How does a protein take hold of a surface that is part grease, part charge and part bare backbone? That is the problem on our target, a TonB C-terminal domain-containing protein, where a strand runs beside a helix bearing both nonpolar side chains and lysines. Any polar group that a binder buries here gives up water and needs something in return.

Here is the target: MHLIDRIQPNYPPIARAVGVQGQVILRAIISRQGTIANLQVVSGHPMLVKAAVDAVKQWRYRPYVLNGQPVEVETQITVNFLLSGG

And here is our starting nanobody: QVQLQESGGGLVQPGGSLRLSCAASGSTSGLLLMGWYRQPPGKQREWVATILSNGRKFYADSVKGRFAISRDNAKNTVYLQMNDLKPEDTAVYYCNALTMDELSWGQGTQVTVSS

Backbone model:
Amino acid sequence: MHLIDRIQPNYPPIARAVGVQGQVILRAIISRQGTIANLQVVSGHPMLVKAAVDAVKQWRYRPYVLNGQPVEVETQITVNFLLSGG
Amino acid sequence: QVQLQESGGGLVQPGGSLRLSCAASGSTSGLLLMGWYRQPPGKQREWVATILSNGRKFYADSVKGRFAISRDNAKNTVYLQMNDLKPEDTAVYYCNALTMDELSWGQGTQVTVSS
Repeated sequence: MHLIDRIQPNYPPIARAVGVQGQVILRAIISRQGTIANLQVVSGHPMLVKAAVDAVKQWRYRPYVLNGQPVEVETQITVNFLLSGG
Repeated sequence: QVQLQESGGGLVQPGGSLRLSCAASGSTSGLLLMGWYRQPPGKQREWVATILSNGRKFYADSVKGRFAISRDNAKNTVYLQMNDLKPEDTAVYYCNALTMDELSWGQGTQVTVSS
């Protein structure tokens, strides 16, 4: 699967202020047109989830072609929130 | 659009219990999570508890062991059971819900813990 438009999430200011970091794991349906058609939250700190969803919903993939036809694909997406050294 | 209605707030003595409810209505297909925040007097809104659509639950350290979040999927309603309440738990409690399209908030319900 080729990701062609990747929007970076904005680190939520409140999460940064209290030191919350980690991974948000989403399950996504990639449409026949390469867009995010559906998202489900698998895991992740609640203070980070909206930022991850807001970014990932804008992502674009190259359409996946099976037997000459574009098809929907389910994939797992991991979004990392790491605080830089400070 | 998701509409949220909180209920169950009130005045309680220290050590007491309250159960908050939050009913979601409107476009509730695609709910990713529901949860609770609170705003104590003179302070910023702070996170309390969240339940994901898959049932996983998360709590702020300050309420862990005293508060329990739960969900009735048939009613799209989330509950916050608050036990061993302390004066520091006094706040307006807000329910929220996240979908792919929006983050929605309720109007809040007042909880006052005072002797």

We number each chain sequentially, without an antibody scheme. Every structure and every verdict on binding comes from computation, with nothing measured.

At the outset, the binder's CDR1 leucines, L32 and L33, meet target valines. CDR2 lies along target residues V41 to P46, while CDR3 reaches target K50 and, through M100, I36, N38, L39 and K57. Each candidate is built on the best design so far, the parent, and its replacements are kept only if it beats that parent.

We begin with L to V at position 33 and L to T at position 98. This candidate is predicted to bind far more weakly than the parent. The two leucines lay against target V49 and K50 respectively, and with both shortened, no reliable pose emerges. Lost nonpolar surface is a plausible cause, though we cannot apportion it.

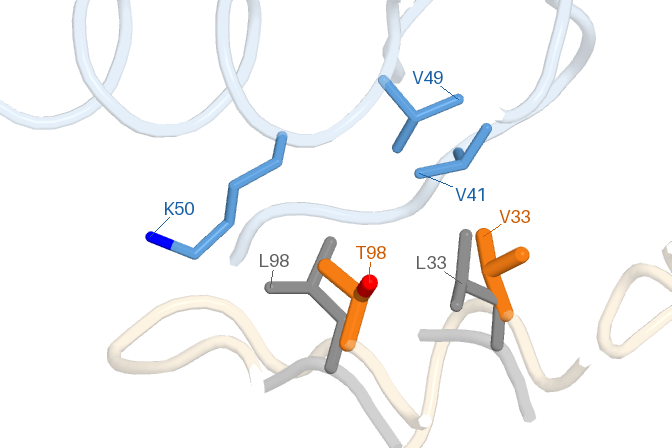
L to V at 33 and L to T at 98 near target V41, V49 and K50, with old side chains gray, new ones orange and target residues blue. Dashes in these pictures mark polar contacts in a single prediction; the text counts only contacts that most of the models share.

Next come T to V at position 28 and L to E at position 103. Against the parent, this candidate wins on predicted affinity, and both replacements go forward. Position 28, in CDR1, makes no lasting contact either way. In CDR3, the glutamate rests against target K50 as the leucine did. Opposite charges may help, although no salt bridge is seen.

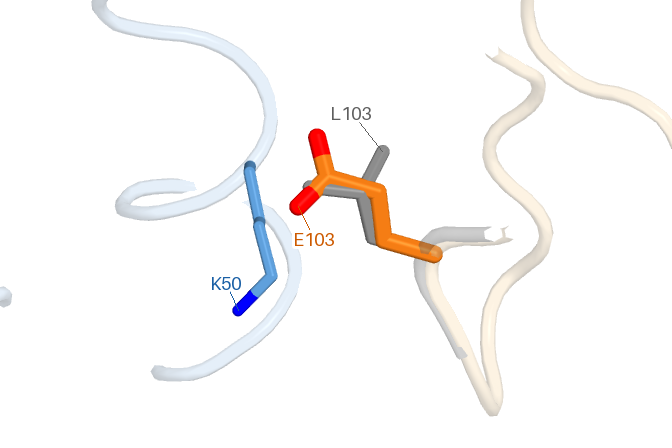
L to E at 103, shown with target K50.

With N to T at position 54 and F to V at position 58, the binder is expected to grip much less tightly. The asparagine hydrogen-bonded to the backbone of target V42, whereas threonine only grazes V41 and V42. The phenylalanine covered target G44 and P46, and valine loses touch. Both smaller side chains seem to fall short.

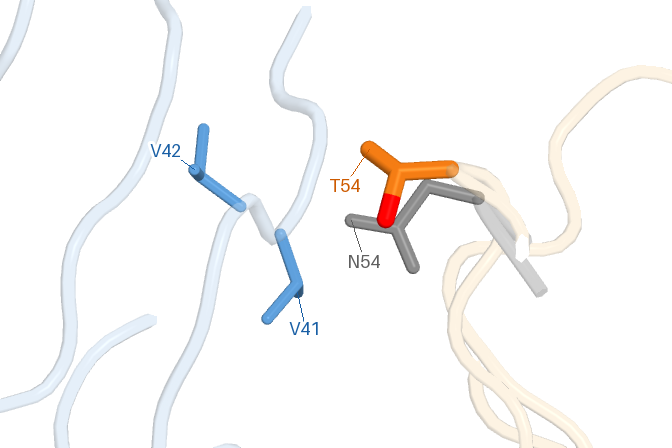
N to T at 54, shown with target V41 and V42.

Carrying V to T at position 28 and R to K at position 56, the binder forms a predicted interaction that roughly matches the parent's, so the parent stays. Position 28 remains out of contact, and lysine keeps arginine's hydrogen bond to the target's V42 backbone. Since undoing V28 has no apparent cost here, E103 probably supplied the earlier gain.

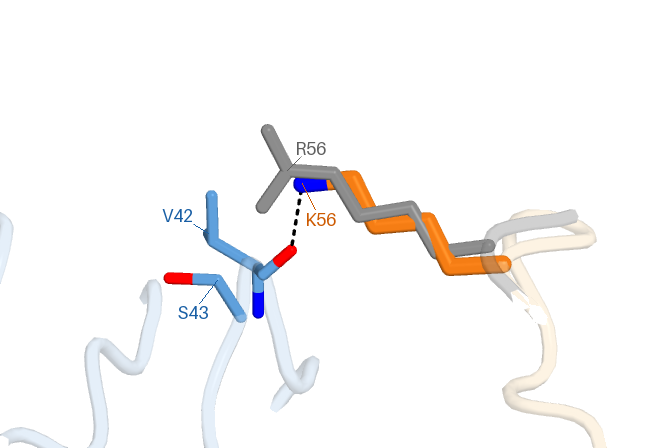
R to K at 56, shown with target V42 and S43.

Now take L to F at position 52, again with R to K at position 56. This candidate is predicted to bind more strongly, and it becomes the parent. The CDR2 leucine reached only target V41, but the ring also covers S43, P46 and V49, although binder F58 lets go of target G44. K56 keeps the backbone bond and looked neutral a moment ago, so the ring's broader coverage is the likelier explanation.

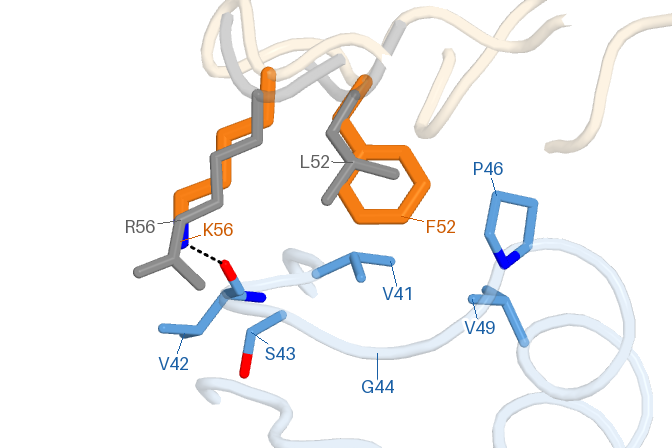
L to F at 52 and R to K at 56, shown with target V41 through G44, P46 and V49.

We turn to L to Y at position 32 and L to F at position 98. On predicted affinity, this candidate loses heavily. L32 sat against target V41 and V53, and L98 against target V49 and K50. With the two rings, the model finds no dependable placement, perhaps because one or both are too bulky.

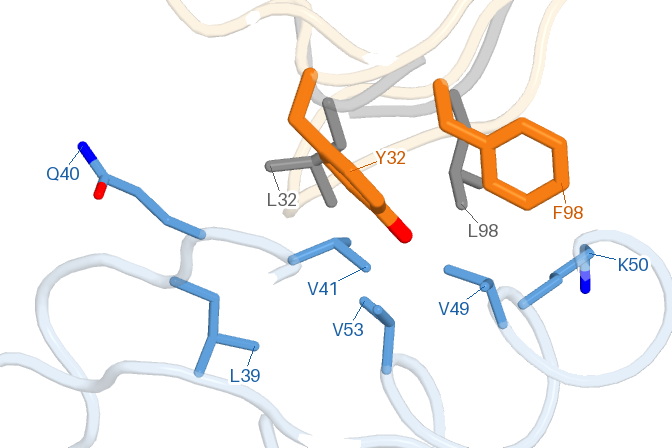
L to Y at 32 and L to F at 98, laid onto the parent's pose near target V41, V49, K50 and V53.

With L to T at position 33 and M to T at position 34, the binder is modelled to grip more tightly, giving us a new parent. T33 merely brushes target V49, which the leucine leaned on, and position 34 has no stable contact before or after. Elsewhere, binder S53 gains a hydrogen bond to target Q40. Smaller CDR1 residues may let CDR2 settle, but the local contacts do not explain the gain.

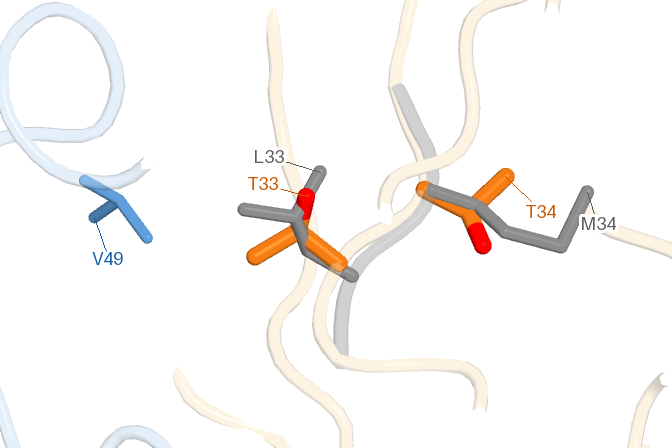
L to T at 33 and M to T at 34, shown with target V49.

Carrying N to R at position 54 and E to G at position 103, the binder forms a far weaker predicted interaction. N54 bonded to the backbone of target V41 and V42. Arginine bonds to target Q40 instead and brings its positive charge near target R27, while glycine abandons target K50. Binder S53 and K56 lose their hydrogen bonds too, and a new one from binder D101's backbone to target K57 apparently cannot compensate.

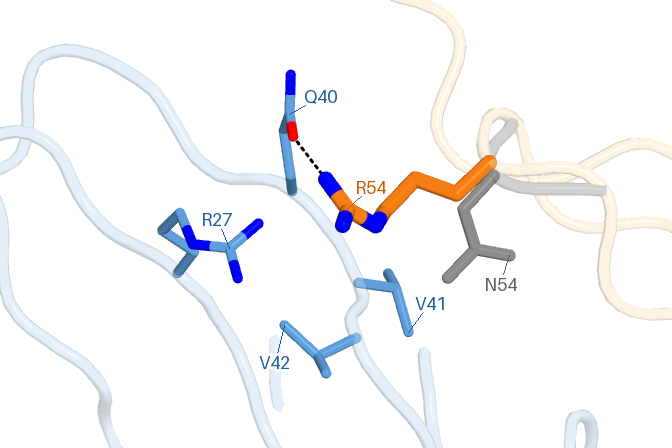
N to R at 54, shown with target R27, Q40, V41 and V42.

Consider T to Q at position 33 with K to Y at position 56. This candidate is expected to bind much more weakly. Glutamine restores fuller contact with target V49, but sets a polar amide by a nonpolar side chain. Tyrosine only skims target V42, giving up lysine's backbone bond. Either could be costly.

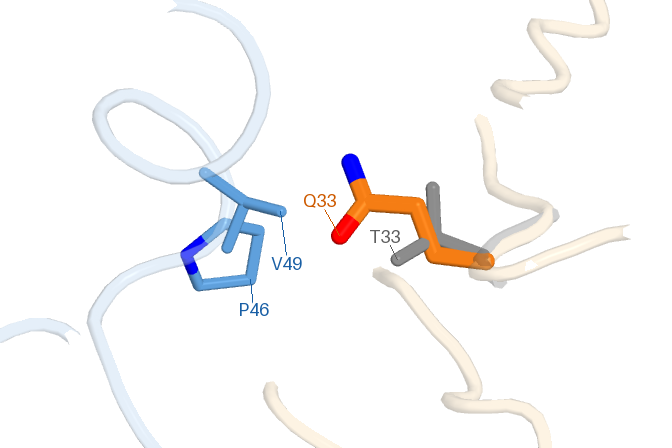
T to Q at 33, shown with target P46 and V49.

Then we have N to W at position 54 and L to E at position 98. Against the parent, this candidate loses by a wide margin on computed affinity. No trustworthy pose remains to inspect. We can only infer that an indole poorly mimics the amide bonding to the target's V41 and V42 backbone, or that a carboxylate is unwelcome beside target V49, despite nearby K50.

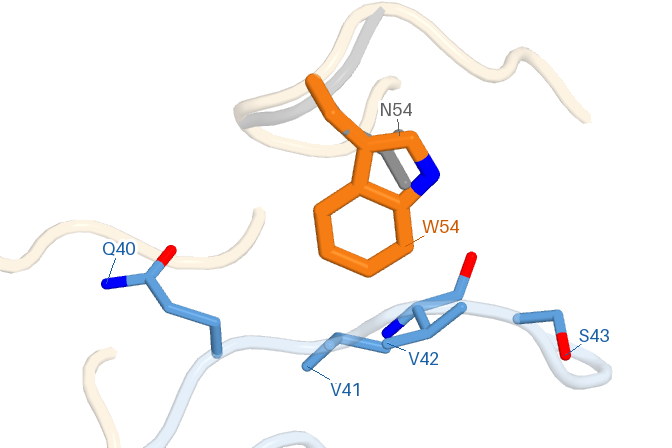
N to W at 54, laid onto the parent's pose beside target Q40 through S43.

With F to N at position 52 and L to P at position 98, the predicted grip is far looser. The pose shifts. Of the ring's partners, asparagine keeps only target S43, adding a bond to the G44 backbone, and proline meets target V41 instead of V49 and K50. Binder T33 and S53 find new contacts, but L32 loses both its target valines and framework W47 loses target H45. The new arrangement seems a poor substitute for the nonpolar fit.

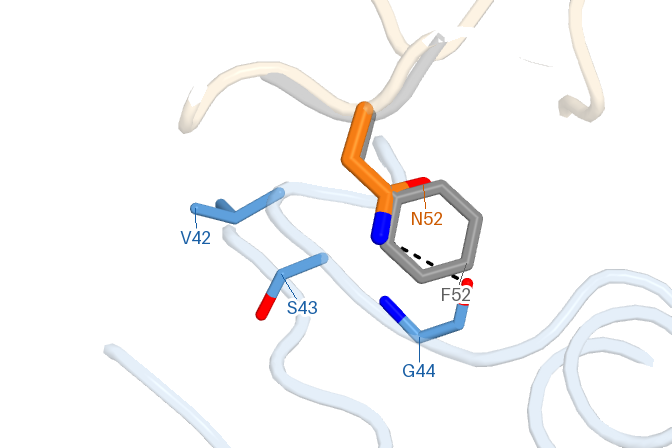
F to N at 52 near target V42, S43 and G44, with the parent laid onto the new pose.

Carrying K to E at position 56 and E to L at position 103, the binder is expected to interact much more weakly. Glutamate cannot donate lysine's hydrogen bond to the target's V42 backbone, and hardly reaches V42 or S43. Binder S53 also loses its bond to target Q40, and N54 its bond to V41. Leucine still touches target K50, but without the complementary charge.

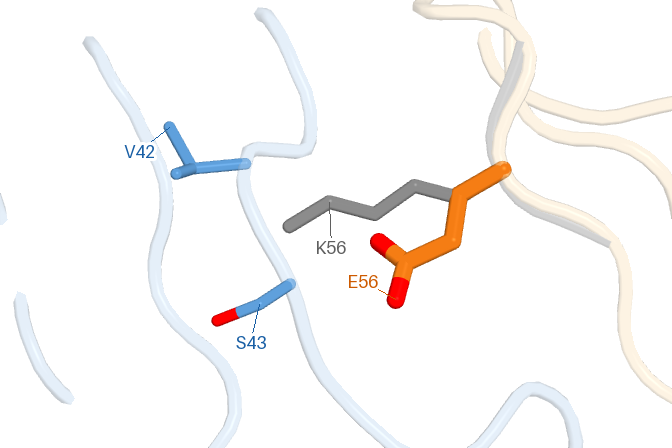
K to E at 56, shown with target V42 and S43.

Next is F to L at position 52 with D to G at position 101. This candidate is predicted to bind more weakly. Leucine again reaches only target V41, and although binder F58 regains target G44, S53 loses its bond to target Q40. Position 101 makes only glancing contact with target K57 either way, so I suspect the missing ring, though the lost charge could contribute.

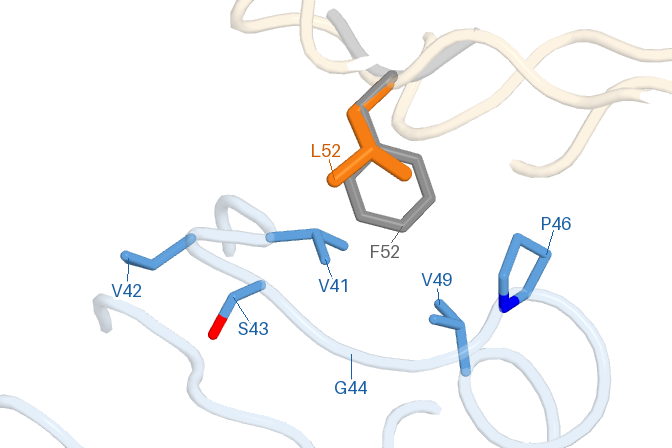
F to L at 52, shown with target V41 through G44, P46 and V49.

Now try T to L at position 33 and S to T at position 53. This candidate loses to the parent on predicted affinity. Leucine recovers its hold on target V49, while threonine drops serine's bond to target Q40 despite keeping a hydroxyl. That bond may be worth more than the added nonpolar contact.

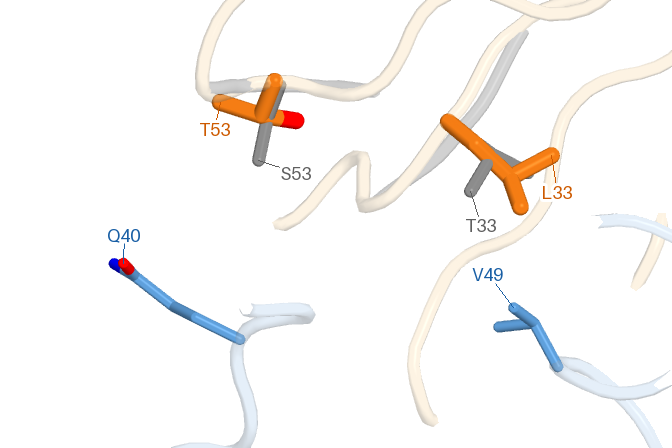
T to L at 33 and S to T at 53, shown with target Q40 and V49.

With T to F at position 50 and F to S at position 52, the modelled grip is much looser. The new ring meets only target P46, as threonine did, and serine keeps just V41 of the old ring's partners. Binder T33 picks up target V41, but S53, N54 and K56 each lose a hydrogen bond. A ring at 50 does not appear to stand in for one at 52.

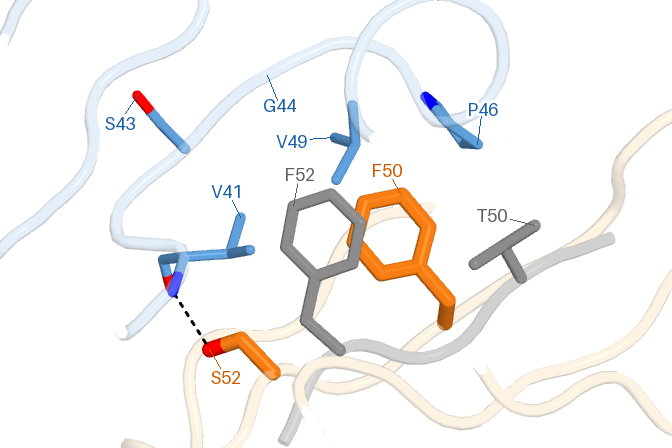
T to F at 50 and F to S at 52, shown with target V41, S43, G44, P46 and V49.

Carrying L to I at position 32 and F to V at position 52, the binder forms a weaker predicted interaction. Isoleucine keeps target V53 but trades V41 for L39, and valine retains only target V41. Both stay nonpolar, which suggests that shape and reach matter too.

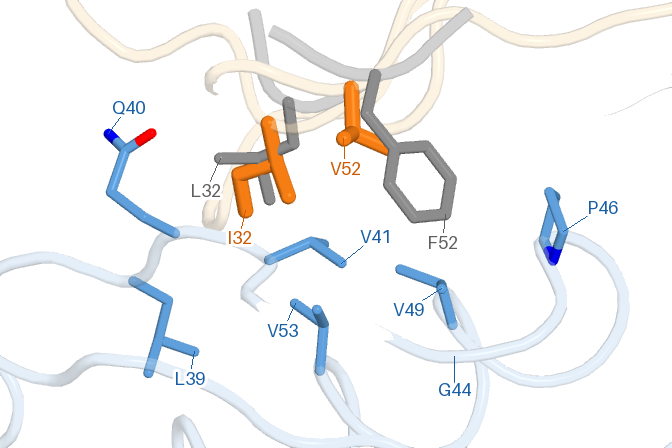
L to I at 32 and F to V at 52, shown with target L39, V41, P46, V49 and V53.

Take T to M at position 50 and N to Y at position 54. This candidate is expected to bind far more weakly. Methionine, like threonine, touches target P46. Tyrosine lies against target R27, Q40 and V42 and hydrogen-bonds to R27, but forfeits asparagine's backbone bonds. Binder K56 loses its bond as well, while W47 and F52 part from target M47 and P46 respectively. The bulkier pair may be prying CDR2 away.

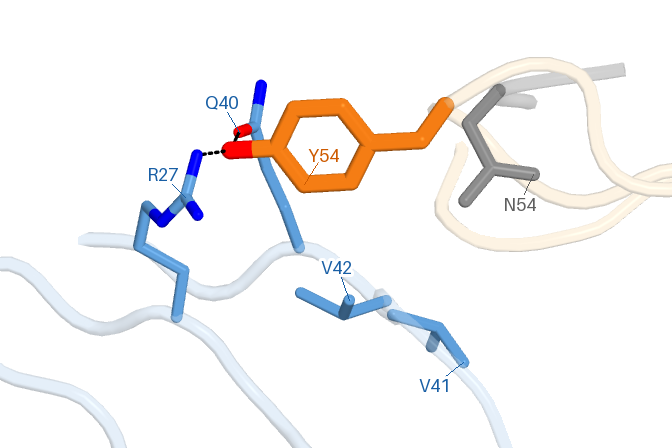
N to Y at 54, shown with target R27, Q40, V41 and V42.

The best design overall therefore carries V28, T33, T34, F52, K56 and E103. Its interface is modelled with confidence, and it is predicted to bind far better than the start.

Here is its sequence: QVQLQESGGGLVQPGGSLRLSCAASGSVSGLLTTGWYRQPPGKQREWVATIFSNGKKFYADSVKGRFAISRDNAKNTVYLQMNDLKPEDTAVYYCNALTMDEESWGQGTQVTVSS

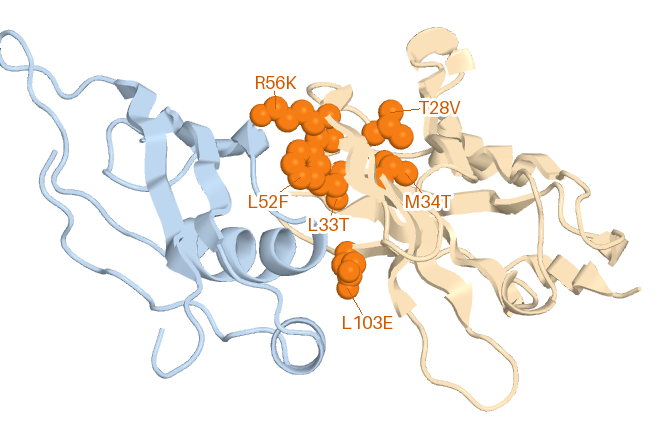
The whole final complex, with the target pale blue, the binder pale orange and side chains that differ from the start as orange spheres.

So what does this target want? Remembering that the replacements came in pairs, the predictions favor an aromatic ring at binder position 52, spanning target V41, S43, P46 and V49. Along the strand, they favor hydrogen-bond donors: S53 for target Q40, N54 for the V41 and V42 backbone, and lysine or arginine at 56 for the V42 backbone. They favor leucines at binder positions 32 and 98 against the helix, threonines at 33 and 34, and glutamate at 103 beside target K50. Binder W47, T50 and F58 surround target P46, and M100 covers target I36, N38, L39 and K57, though W47 and M100 are never varied. The predictions argue against shrinking 52 or 58, adding bulk at 50 or 54, putting positive charge near target R27, placing glutamate or tyrosine at 56, and giving up the leucine at 98.